# Mutating a minibinder against a Ramlibacter Hpt domain

The target is an Hpt domain-containing protein from Ramlibacter.

Target sequence: MTQLPPVVPGLDIERGLRQCGGRTPLYQALLRLYLQHSGGFGAELRGALARGDRAAAARMAHTLKGSSAQVGATRIEQLAAELESALRGQARVDDTLAQLAQLEPALSALLAALAPHLAPD

Starting binder sequence: SELSEEERKLAKLAYLIARKERFRIFIEMAEGSKSKVAQEALEFLKEFFKELEEEEEEFLKKRQ

Predicted complex (target, then binder):
């Protein structure tokens, strides 16, 4: 049985758990999916930008924004929201790459902090 | 509070919709994966999503 730690830097557990109706197994399932799905974000987004597919990049940012909001990763949510807005607007590719460069280390740090607590059974 | 009753109801509706949309994202993640983690989570996710839909529907009925 995996237990949530009391503190994970960058994760508002109280908010994430509350958004799951207080259902700890559900929240843990979300965190496992988040960990499994989000690790490739940076590489996938850079790939989309390299081929000029801004619509795909915007969808990726939207997914990260929504999933981060739900689990309580509020800084990642904010950075992903800014990136999604830039991608759906007219921001230069260089500016969106700079935003990604801010987001990538923050996301990596969060996922590294989560992984030891969410080992599969 | 300083918000009118109607403004409070609209804010509650927006919250319910946004939470439901965020859970839909996780359902899509799970459905797009063959992993054991995703398959085990999917039943939890769909069950809770039904509850969110029901909560939203009940809220909308009160607005008659």
């Amino acid at each position: 049985m995996t237990q949530l730690p009391p503190v994970v830097p960058g994760l508002d557990i109280e908010r994430g758990l509350r958004q799951c109706g207080g259902r700890t197994p559900l929240y843990q399932a979300l965190l496992r999916l988040y960990l499994q799905h989000s690790g490739g974000f940076g590489a996938e987004l850079r790939g989309a930008l390299a081929r000029g597919d801004r619509a795909a990049a915007a969808r990726m940012a939207h997914t990260l924004k929504g999933s981060s909001a739900q689990v309580g990763a509020t800084r990642i949510e904010q950075l992903a929201a800014e990136l999604e807005s830039a991608l759906r607007g007219q921001a230069r590719v260089d500016d969106t790459l700079a935003q990604l460069a801010q987001l990538e280390p923050a996301l990596s740090a969060l996922l590294a902090a989560l992984a030891p607590h969410l080992a599969p059974d | 509070s300083e918000l009118s009753e109607e403004e409070r109801k609209l804010a509650k509706l927006a919250y319910l919709i946004a939470r439901k949309e965020r859970f839909r994202i996780f359902i899509e993640m799970a459905e797009g994966s063959k992993s054991k983690v995703a398959q085990e989570a999917l039943e939890f996710l769909k069950e809770f999503f039904k509850e969110l839909e029901e909560e939203e529907e009940e809220f909308l009925k009160k607005r008659q």

All structures and changes in binding here are computed, not measured.

## Methionine 29 to tyrosine, serine 33 to glutamine, phenylalanine 48 to aspartate

The takeaway for this mutant is that predicted binding deteriorates from the starting design, our baseline. Binder Tyr29 and Gln33 gain contacts, but Asp48 trades packing against target Cys20, Arg23 and Leu26 for a salt bridge to Arg23. The lost nonpolar contact may outweigh the gains, and the baseline stands.

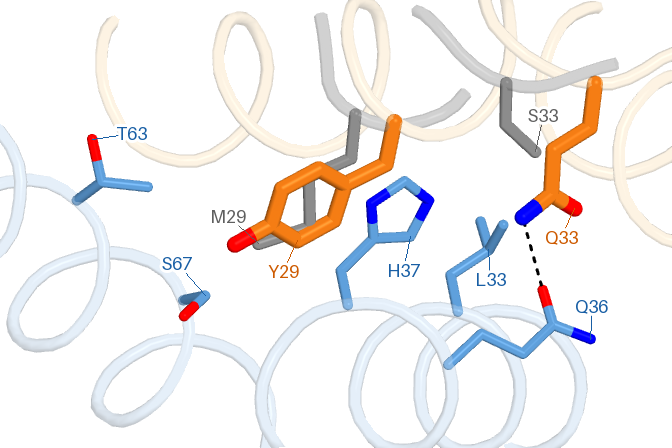
Methionine 29 to tyrosine and serine 33 to glutamine (old side chains gray, new orange) beside target Gln36 and His37 (blue). The close-ups each come from a single predicted structure, whose polar contacts are dashed; a bond that most other predictions lack is treated as absent in the text.

## Phenylalanine 26 to tryptophan, alanine 30 to tryptophan, glutamate 51 to aspartate

This mutant is predicted to bind far worse and has no reliable bound structure. In the baseline, binder Phe26 on the first helix nestles among target Leu30, Leu33, Tyr34, Ser67, Gln70 and Val71, while Ala30 meets Leu33. Two tryptophans may overfill this space.

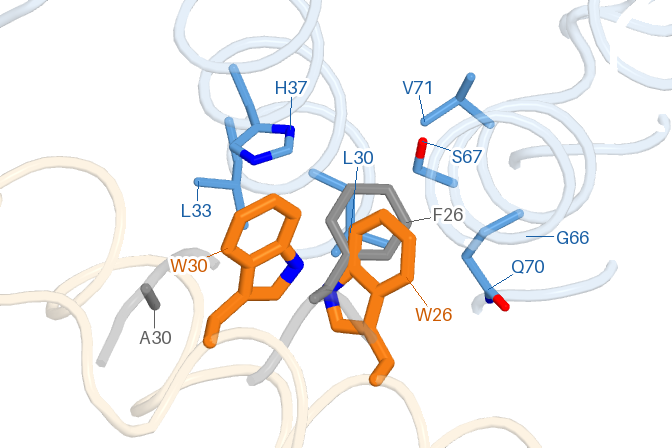
Phenylalanine 26 and alanine 30 to tryptophan, near target Leu30, Leu33 and Ser67.

## Phenylalanine 23 to asparagine, isoleucine 25 to asparagine, alanine 30 to tyrosine

These mutations are expected to leave the binder far less able to bind, and its placement is uncertain. Baseline Phe23 covers target Cys20, Leu26, Leu30 and Gln70, and Ile25 rests on target Thr63 and Gly66. Polar asparagines probably replace that packing poorly.

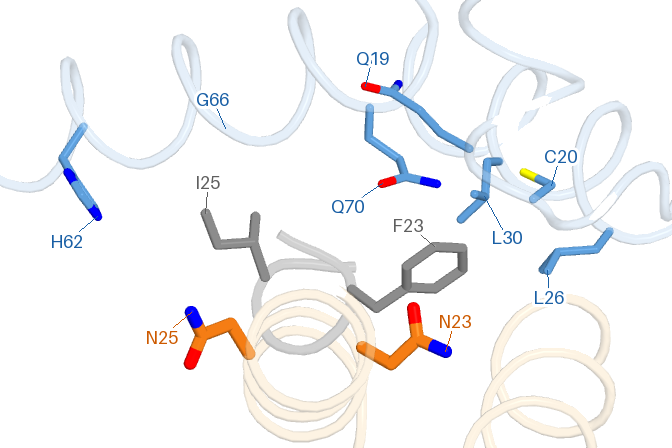
Phenylalanine 23 and isoleucine 25 to asparagine, near target Leu26, Leu30 and Gly66.

## Isoleucine 25 to leucine, alanine 38 to arginine, phenylalanine 48 to tyrosine

Compared with the baseline, this mutant shows a large loss of predicted affinity, with no dependable complex. Binder Ala38, on the second helix, only grazes target Leu33 and Gln36. A long, charged arginine may not fit there, though its effect is not isolated.

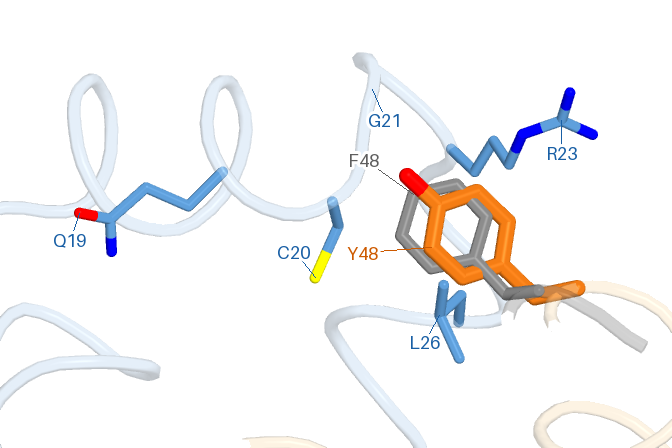
Phenylalanine 48 to tyrosine, near target Cys20, Arg23 and Leu26.

## Glutamate 5 to proline, arginine 19 to isoleucine, phenylalanine 48 to tyrosine

As modelled, this mutant binds more strongly, and it becomes the baseline. Binder Tyr48 keeps the ring's packing against target Cys20, Arg23 and Leu26 and adds a hydrogen bond to the Gly21 backbone. Binder Ile19 settles against target Gln19, which arginine only brushes, while Pro5 makes no steady contact. Any of the three could contribute.

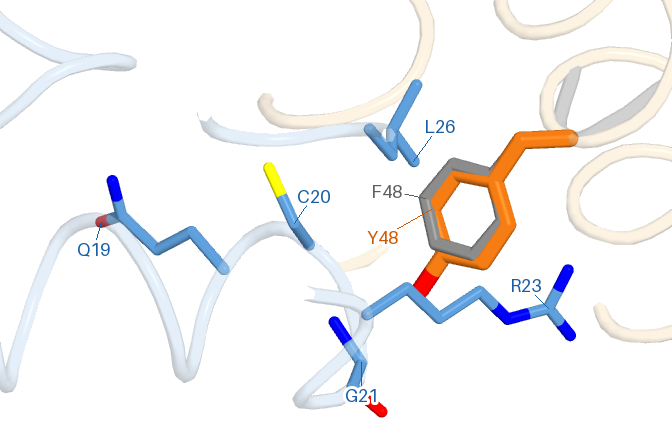
Phenylalanine 48 to tyrosine, near target Gly21, Arg23 and Leu26.

## Phenylalanine 26 to aspartate, methionine 29 to glutamine, alanine 38 to arginine

Here the takeaway is that predicted binding deteriorates sharply, leaving no trustworthy arrangement. Binder Asp26 would put a charge where phenylalanine meets target Leu30, Leu33 and Val71. Burying a carboxylate among nonpolar groups is costly, making this a likely cause.

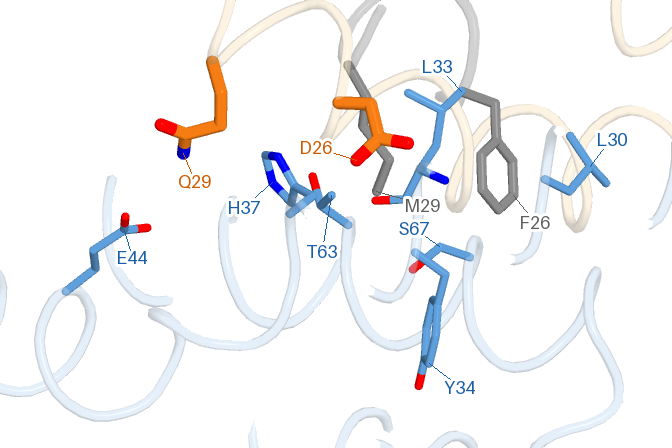
Phenylalanine 26 to aspartate and methionine 29 to glutamine, overlaid on the baseline pose near target Leu30, Tyr34 and His37.

## Phenylalanine 23 to tyrosine, alanine 38 to tyrosine, glutamate 51 to aspartate

The mutant is computed to bind far worse and cannot be placed with confidence. Binder Tyr23 would bring a hydroxyl toward target Leu26 and Leu30, Tyr38 adds bulk, and the shorter Asp51 might weaken the salt bridge to target Arg23.

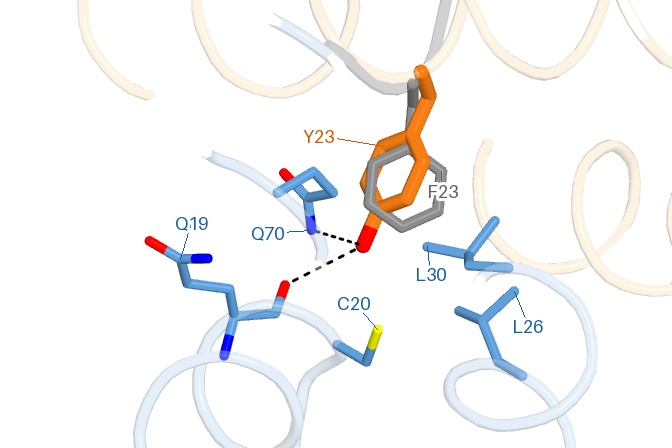
Phenylalanine 23 to tyrosine, near target Leu26, Leu30 and Gln70.

## Isoleucine 19 to glutamine, phenylalanine 23 to histidine, alanine 30 to tyrosine

This combination is predicted to leave the binder much less able to bind, with its contacts unresolved. Binder His23 may be too polar for target Leu26 and Leu30, and Tyr30 too large for the space beside target Leu33.

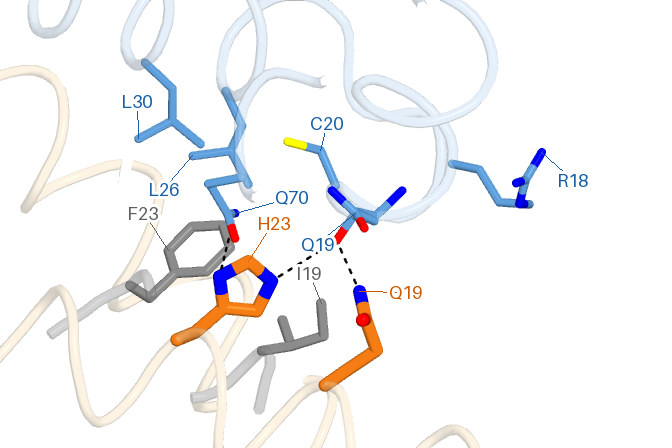
Phenylalanine 23 to histidine and isoleucine 19 to glutamine, near target Gln19, Leu26 and Leu30.

## Tyrosine 15 to serine, isoleucine 25 to threonine, tyrosine 48 to tryptophan

Relative to the baseline, predicted affinity falls steeply. Binder Trp48 still packs but lacks the hydrogen bond to target Gly21, and Thr25 offers target Thr63 and Gly66 a more polar surface. Binder Ser15 loses tyrosine's faint contacts, and Ile19 and Arg22 also lose packing, so several small losses may add up.

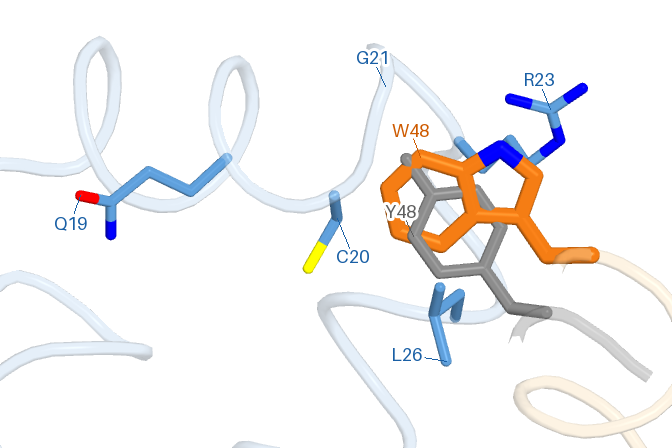
Tyrosine 48 to tryptophan, near target Cys20, Gly21 and Arg23.

## Isoleucine 19 to serine, valine 37 to lysine, alanine 41 to valine

In the prediction, this mutant binds far more weakly than the baseline. Binder Ser19 lets go of target Gln19, and Lys37 gives up valine's packing against target Arg32, perhaps because like charges repel. Binder Val41 adds contact with target Ala29, apparently without compensating.

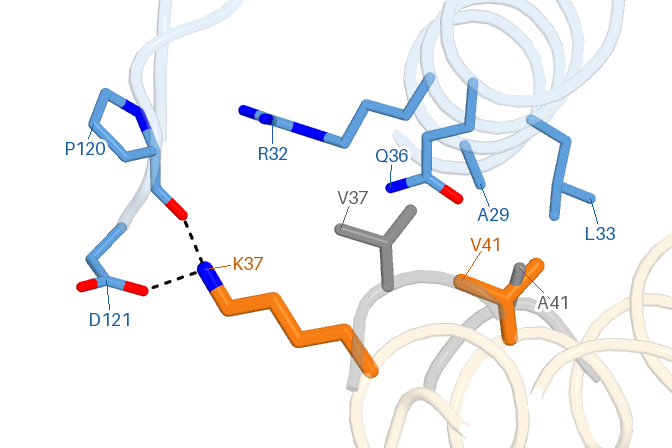
Valine 37 to lysine and alanine 41 to valine, near target Ala29, Arg32 and Leu33.

## Arginine 22 to histidine, isoleucine 25 to serine, serine 35 to lysine

The upshot is that predicted binding deteriorates greatly, and no convincing complex forms. Baseline Arg22 and Ile25 together cover target Thr63, Gly66, Ala69 and Gln70, which shorter side chains may leave exposed. Lysine may also disrupt the hydrogen bond from the binder's loop residue Ser35 to target Gln36.

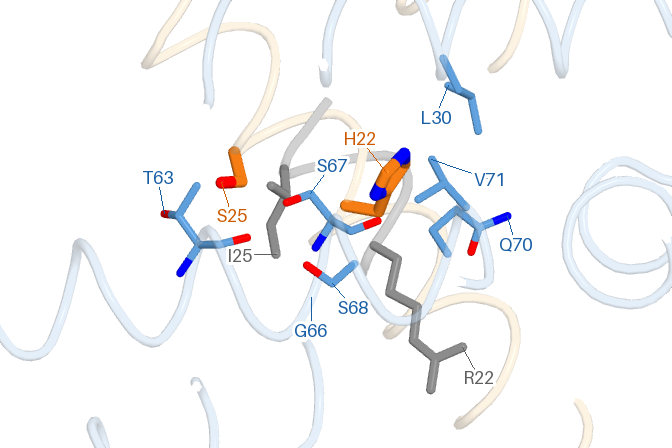
Arginine 22 to histidine and isoleucine 25 to serine, overlaid on the baseline pose near target Thr63, Gly66 and Gln70.

## Tyrosine 15 to glutamate, isoleucine 19 to threonine, tyrosine 48 to phenylalanine

This mutant is predicted to bind about as well, so the baseline stays. Binder Glu15 and Thr19 loosen contact around target Gln19, while Phe48 keeps the ring's packing without the hydrogen bond to target Gly21. This suggests that the ring matters more than its hydroxyl.

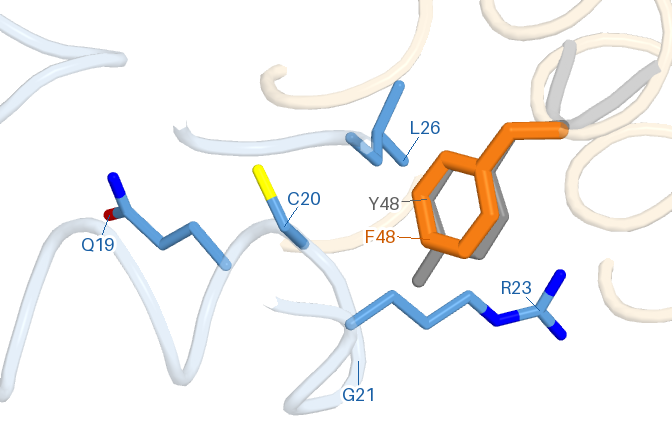
Tyrosine 48 to phenylalanine, near target Gly21, Arg23 and Leu26.

## Alanine 30 to isoleucine, alanine 38 to leucine, alanine 41 to histidine

These mutations are expected to leave the binder far less able to bind, with no well-defined position on the target. All three binder alanines lie near target Leu33, so larger side chains plausibly hold the helices away from it.

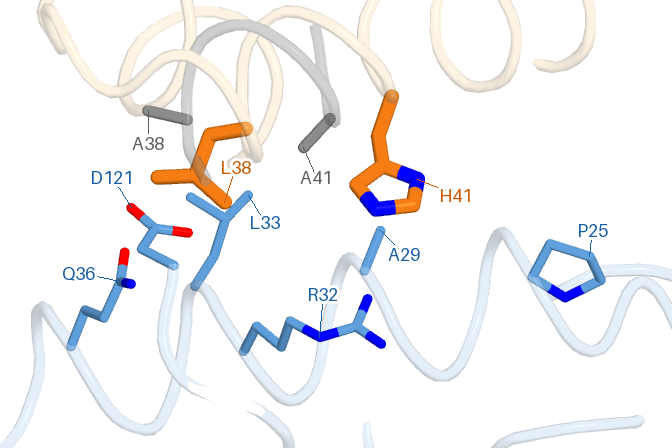
Alanine 41 to histidine and alanine 38 to leucine, near target Ala29, Leu33 and Gln36.

## Isoleucine 19 to leucine, isoleucine 25 to tyrosine, tyrosine 48 to aspartate

Against the baseline, this mutant shows a large loss of computed affinity, and its bound geometry is unreliable. Binder Asp48 removes the ring that covers target Cys20 and Leu26, while Tyr25 may be too bulky against target Thr63 and Gly66.

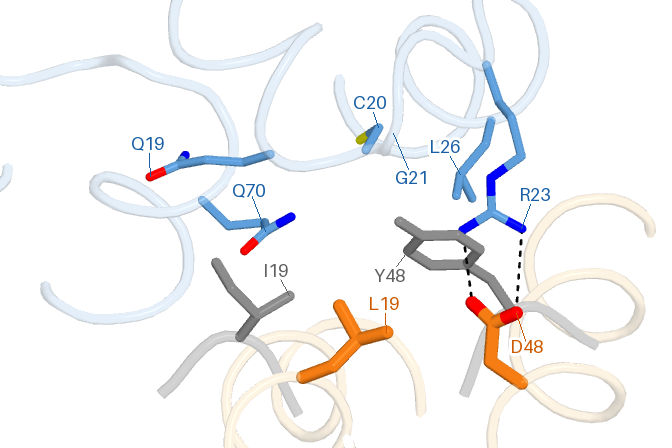
Tyrosine 48 to aspartate and isoleucine 19 to leucine, near target Gln19, Arg23 and Leu26.

## Methionine 29 to leucine, valine 37 to tryptophan, tyrosine 48 to tryptophan

As modelled, this mutant binds much more weakly than the baseline. All three new side chains still pack, and binder Trp48 hydrogen bonds to the backbone of target Gln19 instead of Gly21. Binder Ser35 loses its bond to target Gln36, but the contacts do not explain so large a drop.

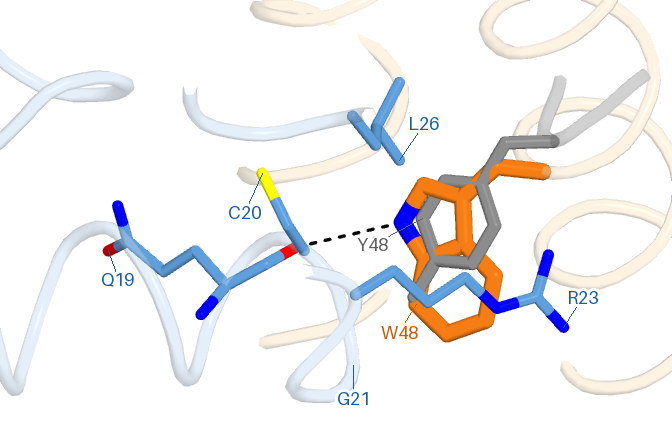
Tyrosine 48 to tryptophan, near target Gln19, Gly21 and Arg23.

## Phenylalanine 23 to methionine, isoleucine 27 to valine, leucine 45 to valine

The takeaway is that predicted binding improves, and this mutant becomes the baseline. Binder Met23 keeps contact with target Gln70 but leaves Leu26 and Leu30, Val45 only skims those leucines, and Val27 makes no steady contact. Binder Phe26 loses target Leu33, while Met29 gains target Thr63 and Ser67 and Val37 gains Leu33. Smaller side chains may let the helices settle differently, though no single mutation can be credited.

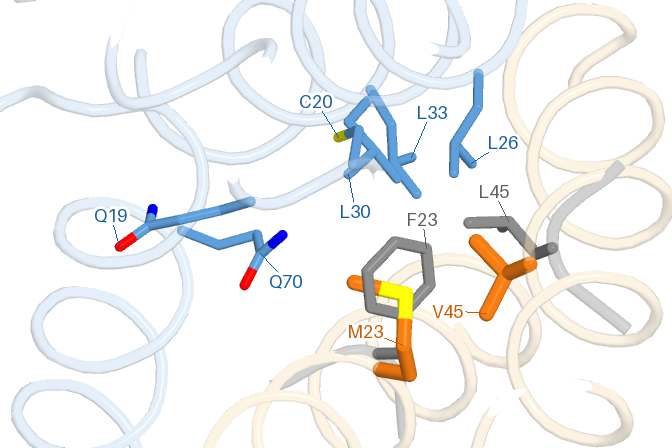
Phenylalanine 23 to methionine and leucine 45 to valine, near target Leu26, Leu30 and Gln70.

## Arginine 24 to glycine, valine 37 to leucine, lysine 62 to arginine

This mutant is predicted to bind worse and is not kept. Binder Leu37 retains target Arg32 but loses Leu33 and Gln36, and Met29 loses target Leu33, Thr63 and Ser67, although its neighbours gain some packing. Binder positions 24 and 62 make no steady target contact, but glycine may destabilize the first helix.

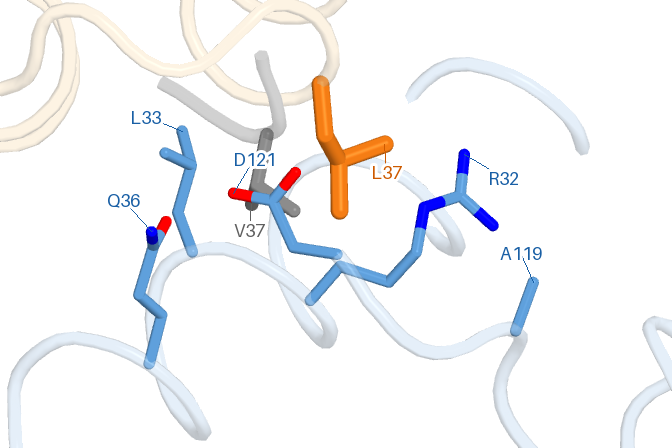
Valine 37 to leucine, near target Arg32, Leu33 and Gln36.

## The resulting binder and what the target wants

The best design carries glutamate 5 to proline, arginine 19 to isoleucine, phenylalanine 23 to methionine, isoleucine 27 to valine, leucine 45 to valine and phenylalanine 48 to tyrosine. It is predicted to bind far better than the start, with a confidently modelled interface.

Final binder sequence: SELSPEERKLAKLAYLIAIKERMRIFVEMAEGSKSKVAQEALEFVKEYFKELEEEEEEFLKKRQ

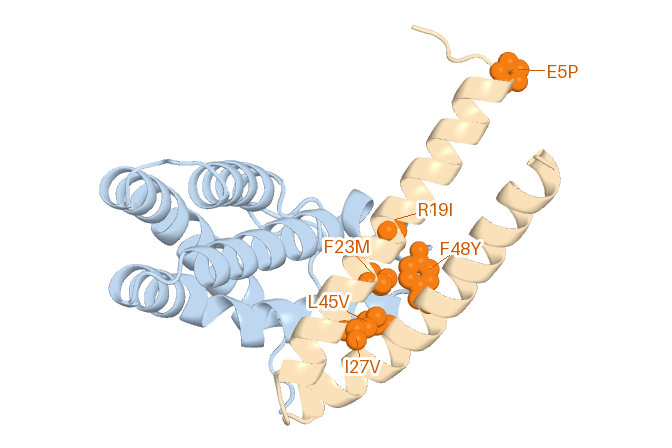
The whole final complex, with the target pale blue, the binder pale orange and mutated side chains as orange spheres.

Because the mutations come in groups, preferences at single positions are inferences. On the binder's first helix, the predictions favor a nonpolar face: Phe26 against target Leu30, Ser67 and Gln70, Ile25 against Thr63 and Gly66, and flexible methionines at 23 and 29. On the second helix, they favor compact Val37 and Ala41 beside target Leu33, Phe44 over target Pro25, and tyrosine or phenylalanine at 48 against target Cys20, Arg23 and Leu26. Polar contacts complete the interface, pairing binder Arg22 with target Gln19, Ser33 and Ser35 with target Gln36, and Glu51 with target Arg23.

The predictions disfavor added bulk at binder positions 30, 37, 38 and 41, polar groups at 23, replacement of Ile25 or Phe26, and aspartate or tryptophan at 48. Overall, they favor closely fitting nonpolar side chains over larger ones.